The surface this antibody Fv covered on its target, a MerR family transcriptional regulator from Corynebacterium durum, was centred on a helix carrying both polar and hydrophobic side chains. It also took in the N-terminal segment, the end of an early helix and an acidic loop. All structures and effects described here were predicted by computation and judged at the interface, not measured.

Target sequence: MDNQELLIGQLASATGVSVRSLRHYEKCGLITSTRMSNGYRCFSPTTINTVTRITMLLDAGFSLRAAAIILPCFELDDEGSVRVGMCPDVAREVRASLRDISRQAKKLKARREAIIKLAESGVGESLD

Starting design: VH: QVQLVQSGAEVKKPGSSVKVSCKASGGTISKYFVSWVRQAPGQGLEYLGEVIAEYSYTNYNKKFKGRVTITADKSTSTAYMELSSLRSEDTAVYYCARTSSPHLPYSTPFAYWGQGTMVTVSS VL: DVVMTQSPLSLPVTLGQPASISCRSSQSLVDQFGDLVLNWFQQRPGQSPRRLIYKGSSRAKGVPDRFSGSGSGTDFTLKISRVEAEDVGVYYCMQSMHYPLTFGQGTKLEIK

The two are predicted to dock like this:
Amino acid sequence: MDNQELLIGQLASATGVSVRSLRHYEKCGLITSTRMSNGYRCFSPTTINTVTRITMLLDAGFSLRAAAIILPCFELDDEGSVRVGMCPDVAREVRASLRDISRQAKKLKARREAIIKLAESGVGESLD
Amino acid sequence: QVQLVQSGAEVKKPGSSVKVSCKASGGTISKYFVSWVRQAPGQGLEYLGEVIAEYSYTNYNKKFKGRVTITADKSTSTAYMELSSLRSEDTAVYYCARTSSPHLPYSTPFAYWGQGTMVTVSS
Amino acid sequence: DVVMTQSPLSLPVTLGQPASISCRSSQSLVDQFGDLVLNWFQQRPGQSPRRLIYKGSSRAKGVPDRFSGSGSGTDFTLKISRVEAEDVGVYYCMQSMHYPLTFGQGTKLEIK
């Protein structure tokens, strides 16, 4: 009964995630494979959902460690709206990540304002 | 709102091929799963396979592997299913369906359905 | 392939009465996070299928609250608390945990 599970290359194609990253996720216990009779790794189609959840969390700025804590509490409705169950561990990780992102946002805002001030103070010379 | 509009009904002879199109309007298909399902007259639903246009990913029900080819064209937002070596038991309505989210396809499968395309195989 | 077995295959119901449809899978449909990977579709006469329930119990957009899904592991139930005339049609369960994706045989709901 080893018929239509996904090979790791098919999982990579279905998710747009490199084989290297997928092997890393497996090593971290975030996705699970089984072995076919020929020794190849295979994955169920629900592994696509898991990988796309990981990708969404990484794109939002969470570390892979934080994503691993948040992943089991991840909920989507049929319109793609995200909801995360906020148990204490998840709430702590979300708050820590928000704090980090807010800090980086402040730094980027200050950098942008500094560049604007430099551009506004330019007088009479072309910046070719 | 996403609407999936399929090509018109076809009458085919045994041994020939049919290609059914599925065009999305009011949305895109590029990163979404588009799946194909058929329904023989008076019968249930049967999965044929799926495609993601962005990654040229396909997967086929092994029952149809070798006879089914599923493709997609991102520029026209159109998916295609071609079934070759047609037999009388391939007479069915063929549906396309898309997920609602590109990120969790099997949590929200088959959210939007095409109107169906009747394919009749008769000698 | 995962076999999805529905019962009953024909379900005559008196208008306004409850209806219940059972679906059993040959393999577990619980993913690594405890989510049910089981979906329900309604096909009204002459129409394309319409998704009613995803993830075992979540109602799709626009589905009346008289429809509910439940289940665990391999046994799933779709309930209609009060059947209306518009509910006539065929109901399918579908698993999306294992390739190939498979449907139950369908349950034809009719008004007595």

HC and LC mark the binder's heavy and light chains, each numbered sequentially rather than by an antibody scheme.

## Mutant 1: LC Q32L

According to the prediction, LC Q32L bound the target worse than the starting design. In CDR-L1, LC Gln32 had hydrogen-bonded to the backbone of target Leu30. Leucine cannot make that bond, a plausible cause, although the mutant had no reliable pose to inspect.

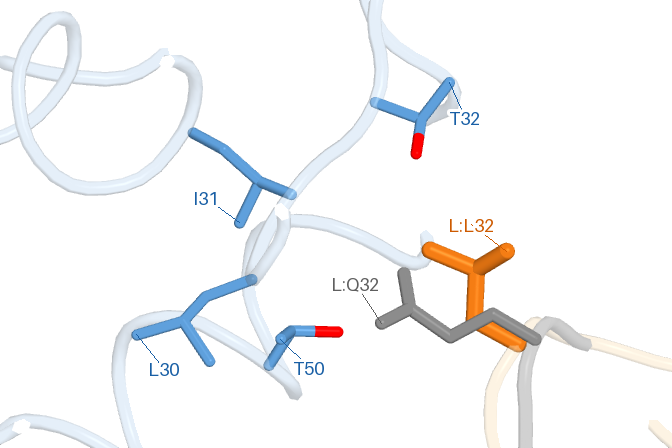
LC Q32L near target Leu30 and Thr50, with the old side chain gray, the new one orange and target residues blue. Each close-up shows one of several predicted models, with close polar atoms joined by dashes; only those that persist from model to model count as bonds in the text.

## Mutant 2: LC Q32F

The LC Q32F mutant was a weaker predicted binder than the starting design. It could not be placed with confidence either. With both an aliphatic and an aromatic replacement falling short, this position probably preferred a polar group.

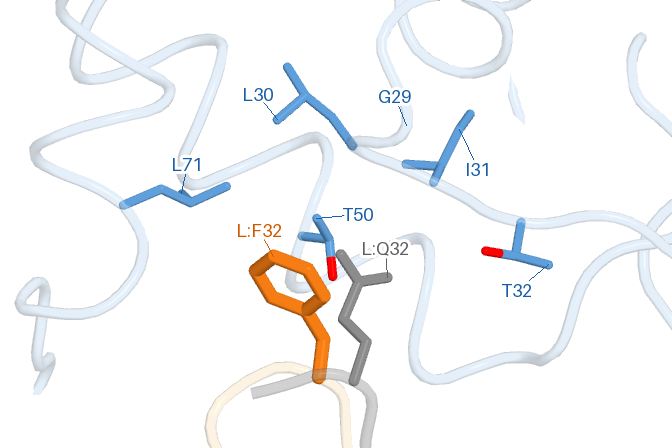
LC Q32F near target Leu30, Thr50 and Leu71.

## Mutant 3: HC I52W and LC Y54K

The computed effect of HC I52W with LC Y54K on binding was negative relative to the start. HC Ile52 had rested against target Ala14, while LC Tyr54 lay against target Asp77 and Asp78 and hydrogen-bonded to the latter's backbone. Lysine might seem a natural partner for those acids, but no dependable pose emerged, and neither mutation could be blamed individually.

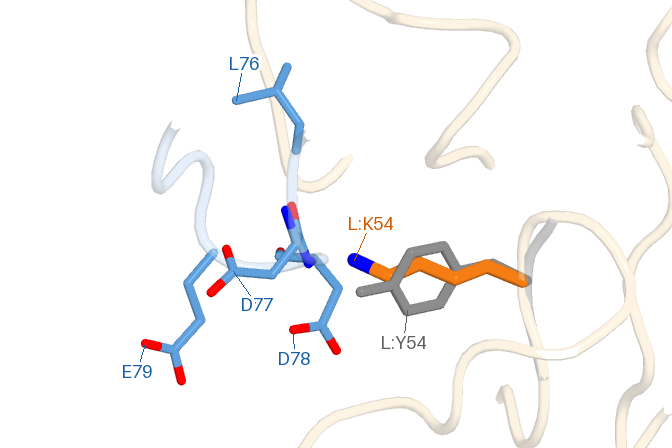
LC Y54K laid onto the earlier design's pose, near target Asp77, Asp78 and Glu79.

## Mutant 4: HC Y57Q

Following HC Y57Q, the target was predicted to be bound about as well as by the starting design. In CDR-H2, glutamine kept the tyrosine's contacts with target Ser13 and Ala14 but not with Leu6 and Gln10. Among other shifts, HC Tyr55 gained a hydrogen bond to the target Thr15 backbone and HC Tyr60 lost one to target Gln4, so the changes may have balanced. The mutation was not kept.

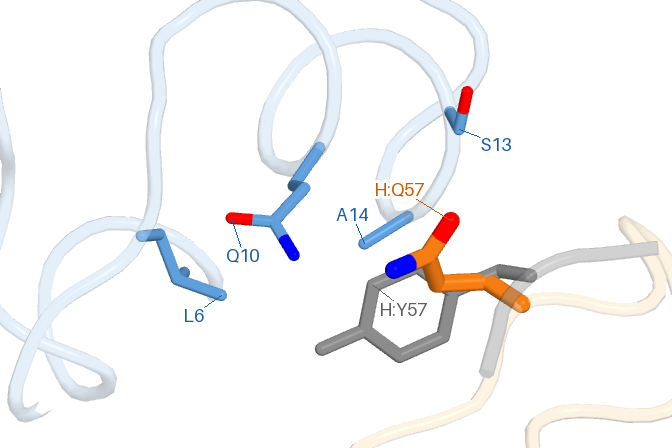
HC Y57Q beside target Leu6, Gln10, Ser13 and Ala14.

## Mutant 5: LC Y99F

Against the starting design, LC Y99F came out far stronger in predicted binding. In CDR-L3, the tyrosine had touched target Gln4, Leu6 and Pro45. Phenylalanine stayed against Gln4 and formed a backbone-to-backbone hydrogen bond with it, while LC Phe33 gained contact with target Arg53. Removing the hydroxyl may have let the loop settle where the main chains could pair. This became the best design so far.

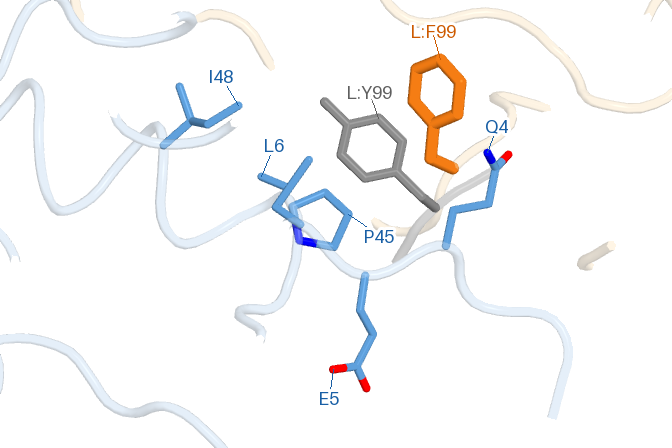
LC Y99F with target Gln4, Leu6 and Pro45.

## Mutant 6: HC Y57M

In the prediction, HC Y57M bound far worse than the best design so far. The tyrosine had covered target Ser13 and Ala14, and the mutant gave no trustworthy pose. Since glutamine had been tolerated, a polar tip may have mattered more than a ring, though that comparison predated LC Y99F.

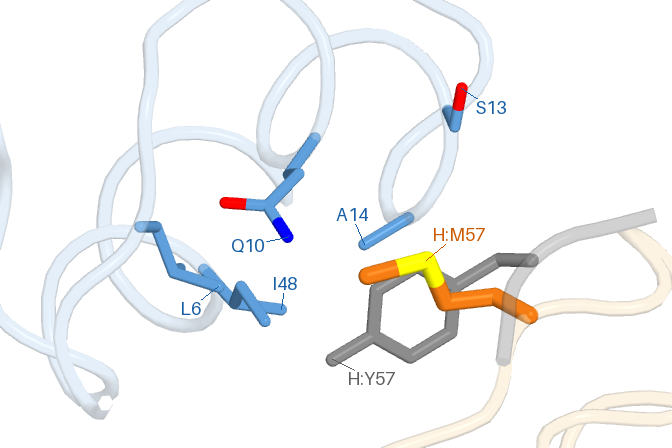
HC Y57M near target Ser13 and Ala14.

## Mutant 7: LC F33W

LC F33W made a much weaker predicted binder than the best design so far. Tryptophan touched the same target residues as phenylalanine (Thr50, Arg53, Leu71 and Pro72), but the salt bridge from LC Asp35 to target Arg53 disappeared. The larger ring may have disturbed that neighbouring charge pair.

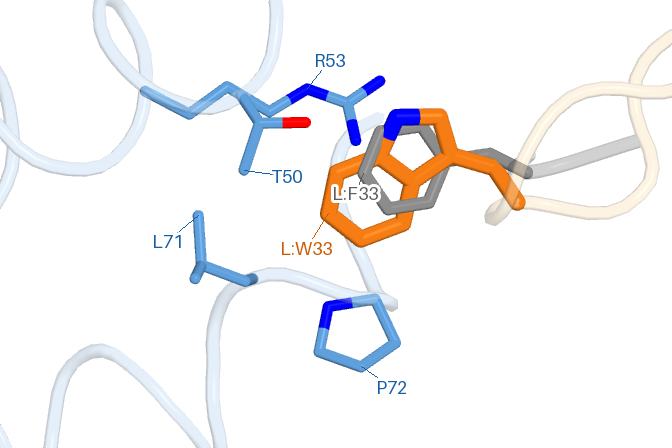
LC F33W against target Thr50, Arg53, Leu71 and Pro72.

## Mutant 8: HC Y106L and LC K61Q

The modelled effect of HC Y106L with LC K61Q was strongly negative relative to the best design so far. In CDR-H3, HC Tyr106 had lain against target Pro45 and Ile48, its backbone hydrogen-bonded to Asn49. LC Lys61 had formed a salt bridge with target Glu79. Losing either the flat ring or the charge could have hurt, and the pose was too uncertain to say more.

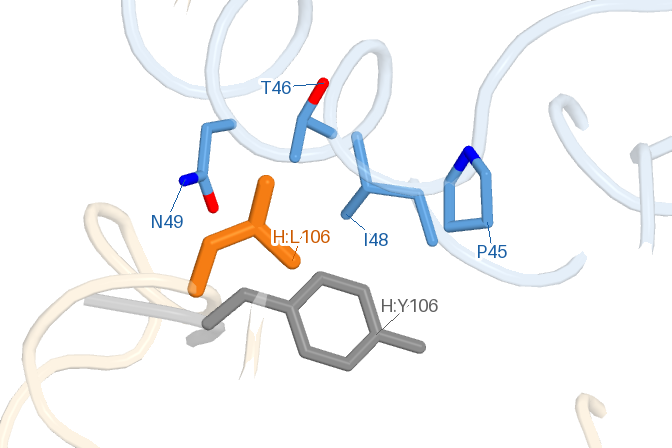
HC Y106L laid onto the earlier design's pose, near target Pro45, Ile48 and Asn49.

## Mutant 9: HC Y57L and HC S107G

After HC Y57L and HC S107G, the target was expected to be bound far less well than by the best design so far. The mutations removed the ring over target Ser13 and Ala14 and the serine hydroxyl that bonded to target Asn49. No reliable pose resulted. The outcome fitted a dislike of nonpolar residues at HC position 57, but the lost bond or glycine's flexibility could equally have explained it.

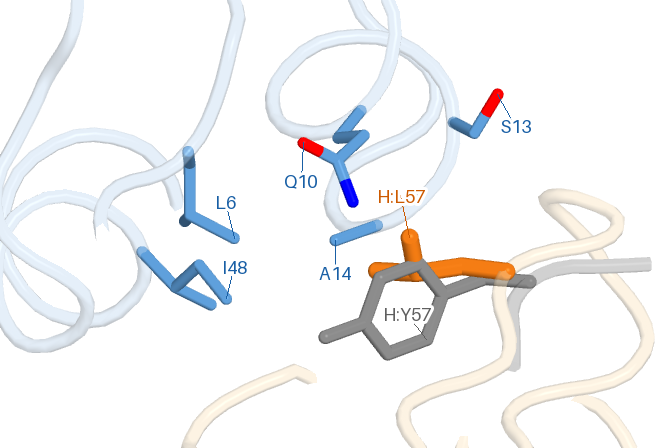
HC Y57L laid onto the earlier design's pose, near target Ser13 and Ala14.

## Mutant 10: HC S56D

Compared with the best design so far, HC S56D was about equivalent in predicted binding. Neither serine nor aspartate held a consistent contact with the target from this CDR-H2 position, which probably explained why the charge was tolerated. HC Lys62 picked up contact with target Gln4, but the mutant was not adopted.

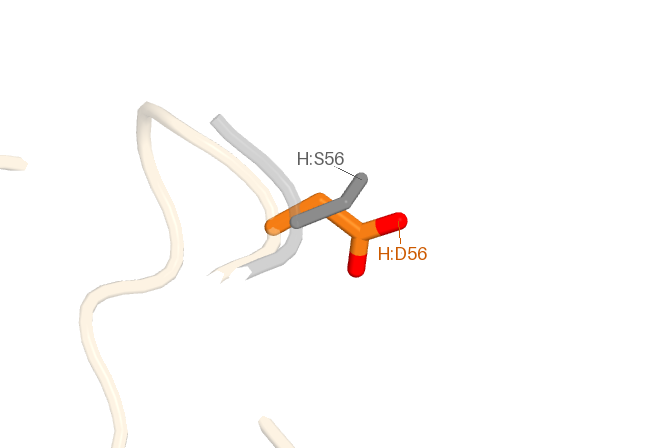
HC S56D, with no target residue close enough to be drawn.

## Mutant 11: HC E54I and HC Y106F

According to the prediction, HC E54I with HC Y106F bound better than the best design so far. HC position 54 had no persistent target contact before or after, and HC Phe106 kept the tyrosine's interactions with target Pro45, Ile48 and Asn49. New contacts appeared elsewhere: HC Tyr55 with target Ala14, HC Lys62 with target Gln4, and LC Asp31 with target Thr46. The benefit may therefore have been indirect, and it could not be assigned to either mutation. Both were carried forward.

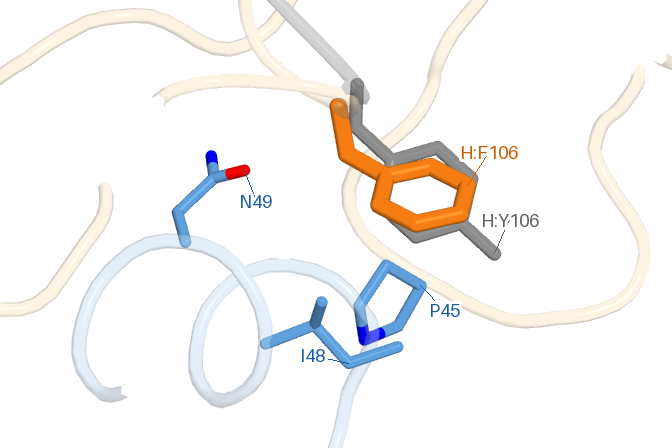
HC Y106F beside target Pro45, Ile48 and Asn49.

## Mutant 12: HC S101I

The HC S101I mutant was about level with the best design so far in computed binding. Serine had only grazed target Leu76 and Gly80, whereas isoleucine packed against both and against Asp78. Its CDR-H3 neighbours gained contacts with target Ile48 and Thr52 but lost others with Arg53, Met56 and Leu76, perhaps cancelling the benefit. The design stayed as it was.

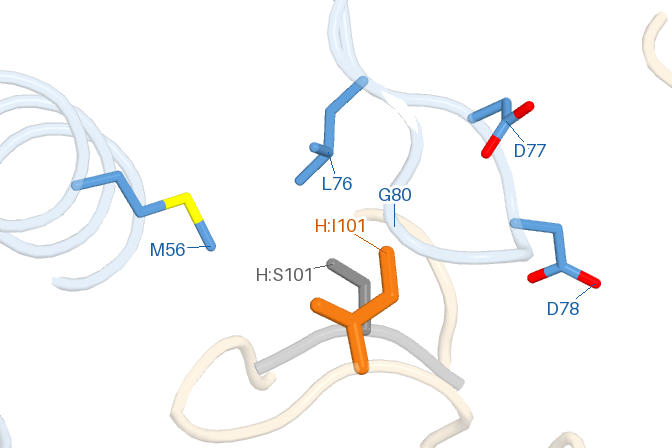
HC S101I near target Leu76, Asp78 and Gly80.

## Mutant 13: HC H103V, HC P105N and LC M97E

Together, HC H103V, HC P105N and LC M97E had a large negative predicted effect on the best design so far. HC His103 had touched target Met56 and bonded through its backbone to Thr52, HC Pro105 had sat against target Asn49, and LC Met97 against target Thr46. The mutant could not be placed reliably. Loosening CDR-H3 or putting a charge into a packed spot might have hurt, but the causes were inseparable.

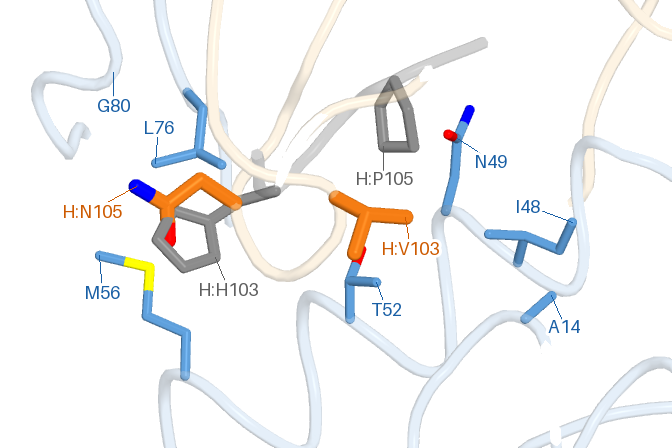
HC H103V and HC P105N laid onto the earlier design's pose, near target Asn49, Thr52 and Met56.

## Mutant 14: HC F33T

Following HC F33T, predicted binding fell far below that of the best design so far. In CDR-H1, HC Phe33 had reached target Ile48, whereas the shorter threonine made no lasting contact. LC Phe99 also lost contact with that isoleucine, and both it and LC His98 lost hydrogen bonds to target Glu5. The ring thus seemed to support the fit of both chains.

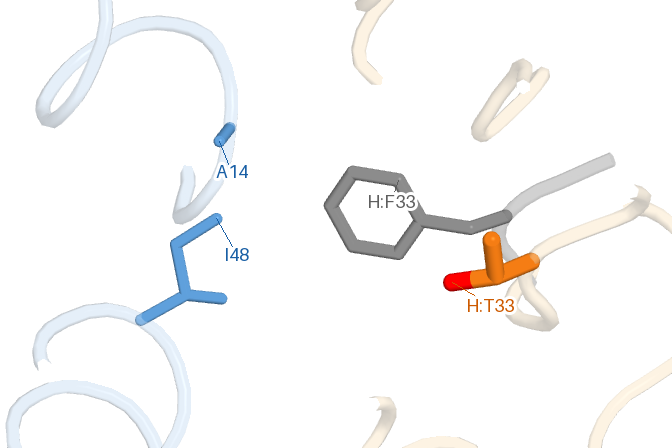
HC F33T near target Ala14 and Ile48.

## Mutant 15: LC F33W and LC A60M

Set against the best design so far, LC F33W with LC A60M was weaker in modelled binding. LC position 60 only brushed target Asp78 with either side chain. Tryptophan gained a hydrogen bond to target Thr50, but LC Gln32 lost its own bond to that residue, and LC Tyr54 lost its bond to the target Asp78 backbone. The salt bridge between LC Asp35 and target Arg53 broke, as it had with LC F33W alone, making tryptophan the likelier cause.

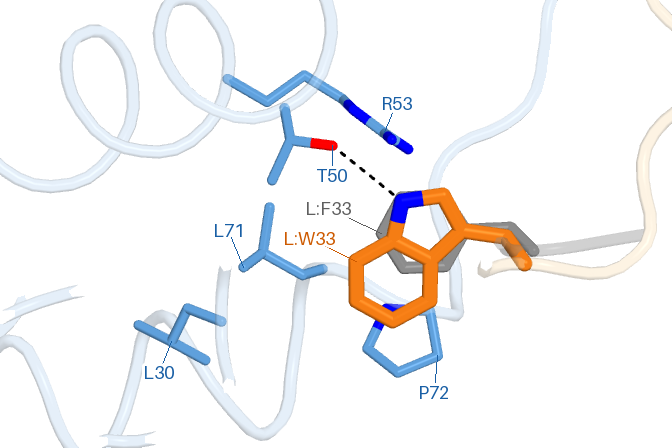
LC F33W with target Thr50, Arg53, Leu71 and Pro72.

## Mutant 16: HC S56D, HC S101I and HC F106Y

The mutant combining HC S56D, HC S101I and HC F106Y was predicted to bind better than the best design so far. HC Asp56 made no regular target contact, HC Ile101 again packed against target Leu76, Asp78 and Gly80, and the restored HC Tyr106 lay against target Pro45, Thr46 and Asn49. HC Pro105 took over its neighbour's contact with target Ile48. The first two mutations had each been neutral alone, so the gain may have depended on the combination, though the contacts did not settle why. All three were kept.

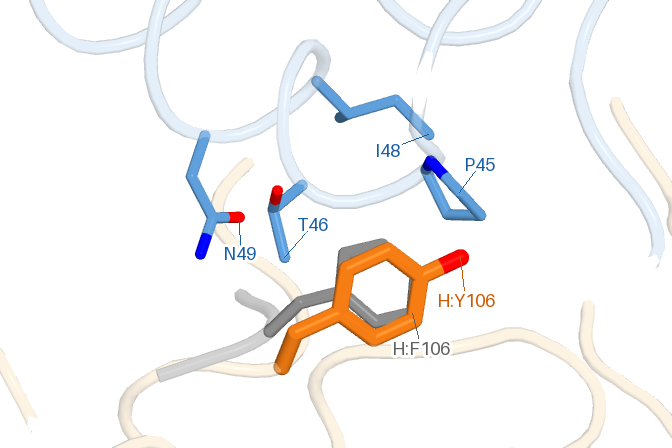
HC F106Y beside target Pro45, Thr46, Ile48 and Asn49.

## Mutant 17: HC S100F

The predicted effect of HC S100F was strongly negative relative to the best design so far. Serine had hydrogen-bonded to both the backbone and the side chain of target Asp78. Phenylalanine spread across target Asp78, Glu79 and Gly80 but made neither bond. Covering carboxylates with a nonpolar ring probably cost more than the wider contact returned.

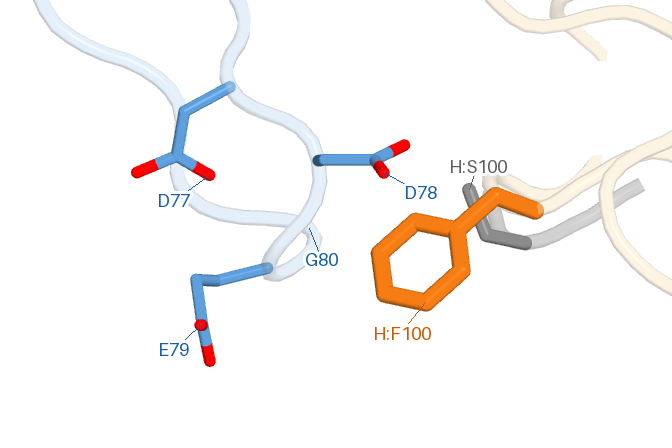
HC S100F against target Asp78, Glu79 and Gly80.

## The resulting design

The best design overall was mutant 16, predicted to bind far better than the start and with a confidently modelled interface. It carried LC Y99F, HC E54I, HC S56D and HC S101I, with HC position 106 back at tyrosine.

Final design: VH: QVQLVQSGAEVKKPGSSVKVSCKASGGTISKYFVSWVRQAPGQGLEYLGEVIAIYDYTNYNKKFKGRVTITADKSTSTAYMELSSLRSEDTAVYYCARTSIPHLPYSTPFAYWGQGTMVTVSS VL: DVVMTQSPLSLPVTLGQPASISCRSSQSLVDQFGDLVLNWFQQRPGQSPRRLIYKGSSRAKGVPDRFSGSGSGTDFTLKISRVEAEDVGVYYCMQSMHFPLTFGQGTKLEIK

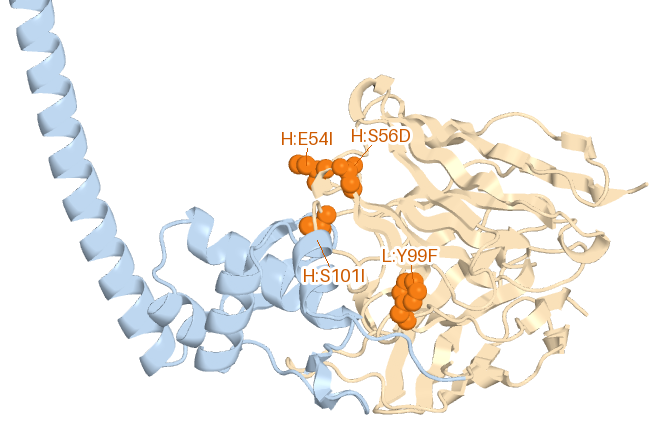
The whole final complex, with the target pale blue, the binder pale orange and side chains that differ from the start as orange spheres.

## What this target wanted from a binder

Along the central helix, the predictions favored aromatic rings of suitable size: HC Phe33 on target Ile48, tyrosine or phenylalanine at HC position 106 over target Pro45, and LC Phe33 against target Thr50, Arg53, Leu71 and Pro72. Beside target Gln4, phenylalanine at LC position 99 gave the only gain traceable to a single mutation.

Around those rings they favored polar partners: LC Gln32 near target Thr50, LC Asp35 paired with target Arg53, and HC Ser100, LC Arg51 and LC Tyr54 gathered on target Asp78. Isoleucine fitted at HC position 101 but was part of a gain only in combination, and HC position 56 accepted serine or aspartate.

The predictions argued against nonpolar replacements at LC position 32 and HC positions 57 and 100, against shrinking HC Phe33, and against enlarging LC Phe33. Extra bulk did not pay where it cost an existing hydrogen bond or salt bridge, as at HC position 100 and LC position 33.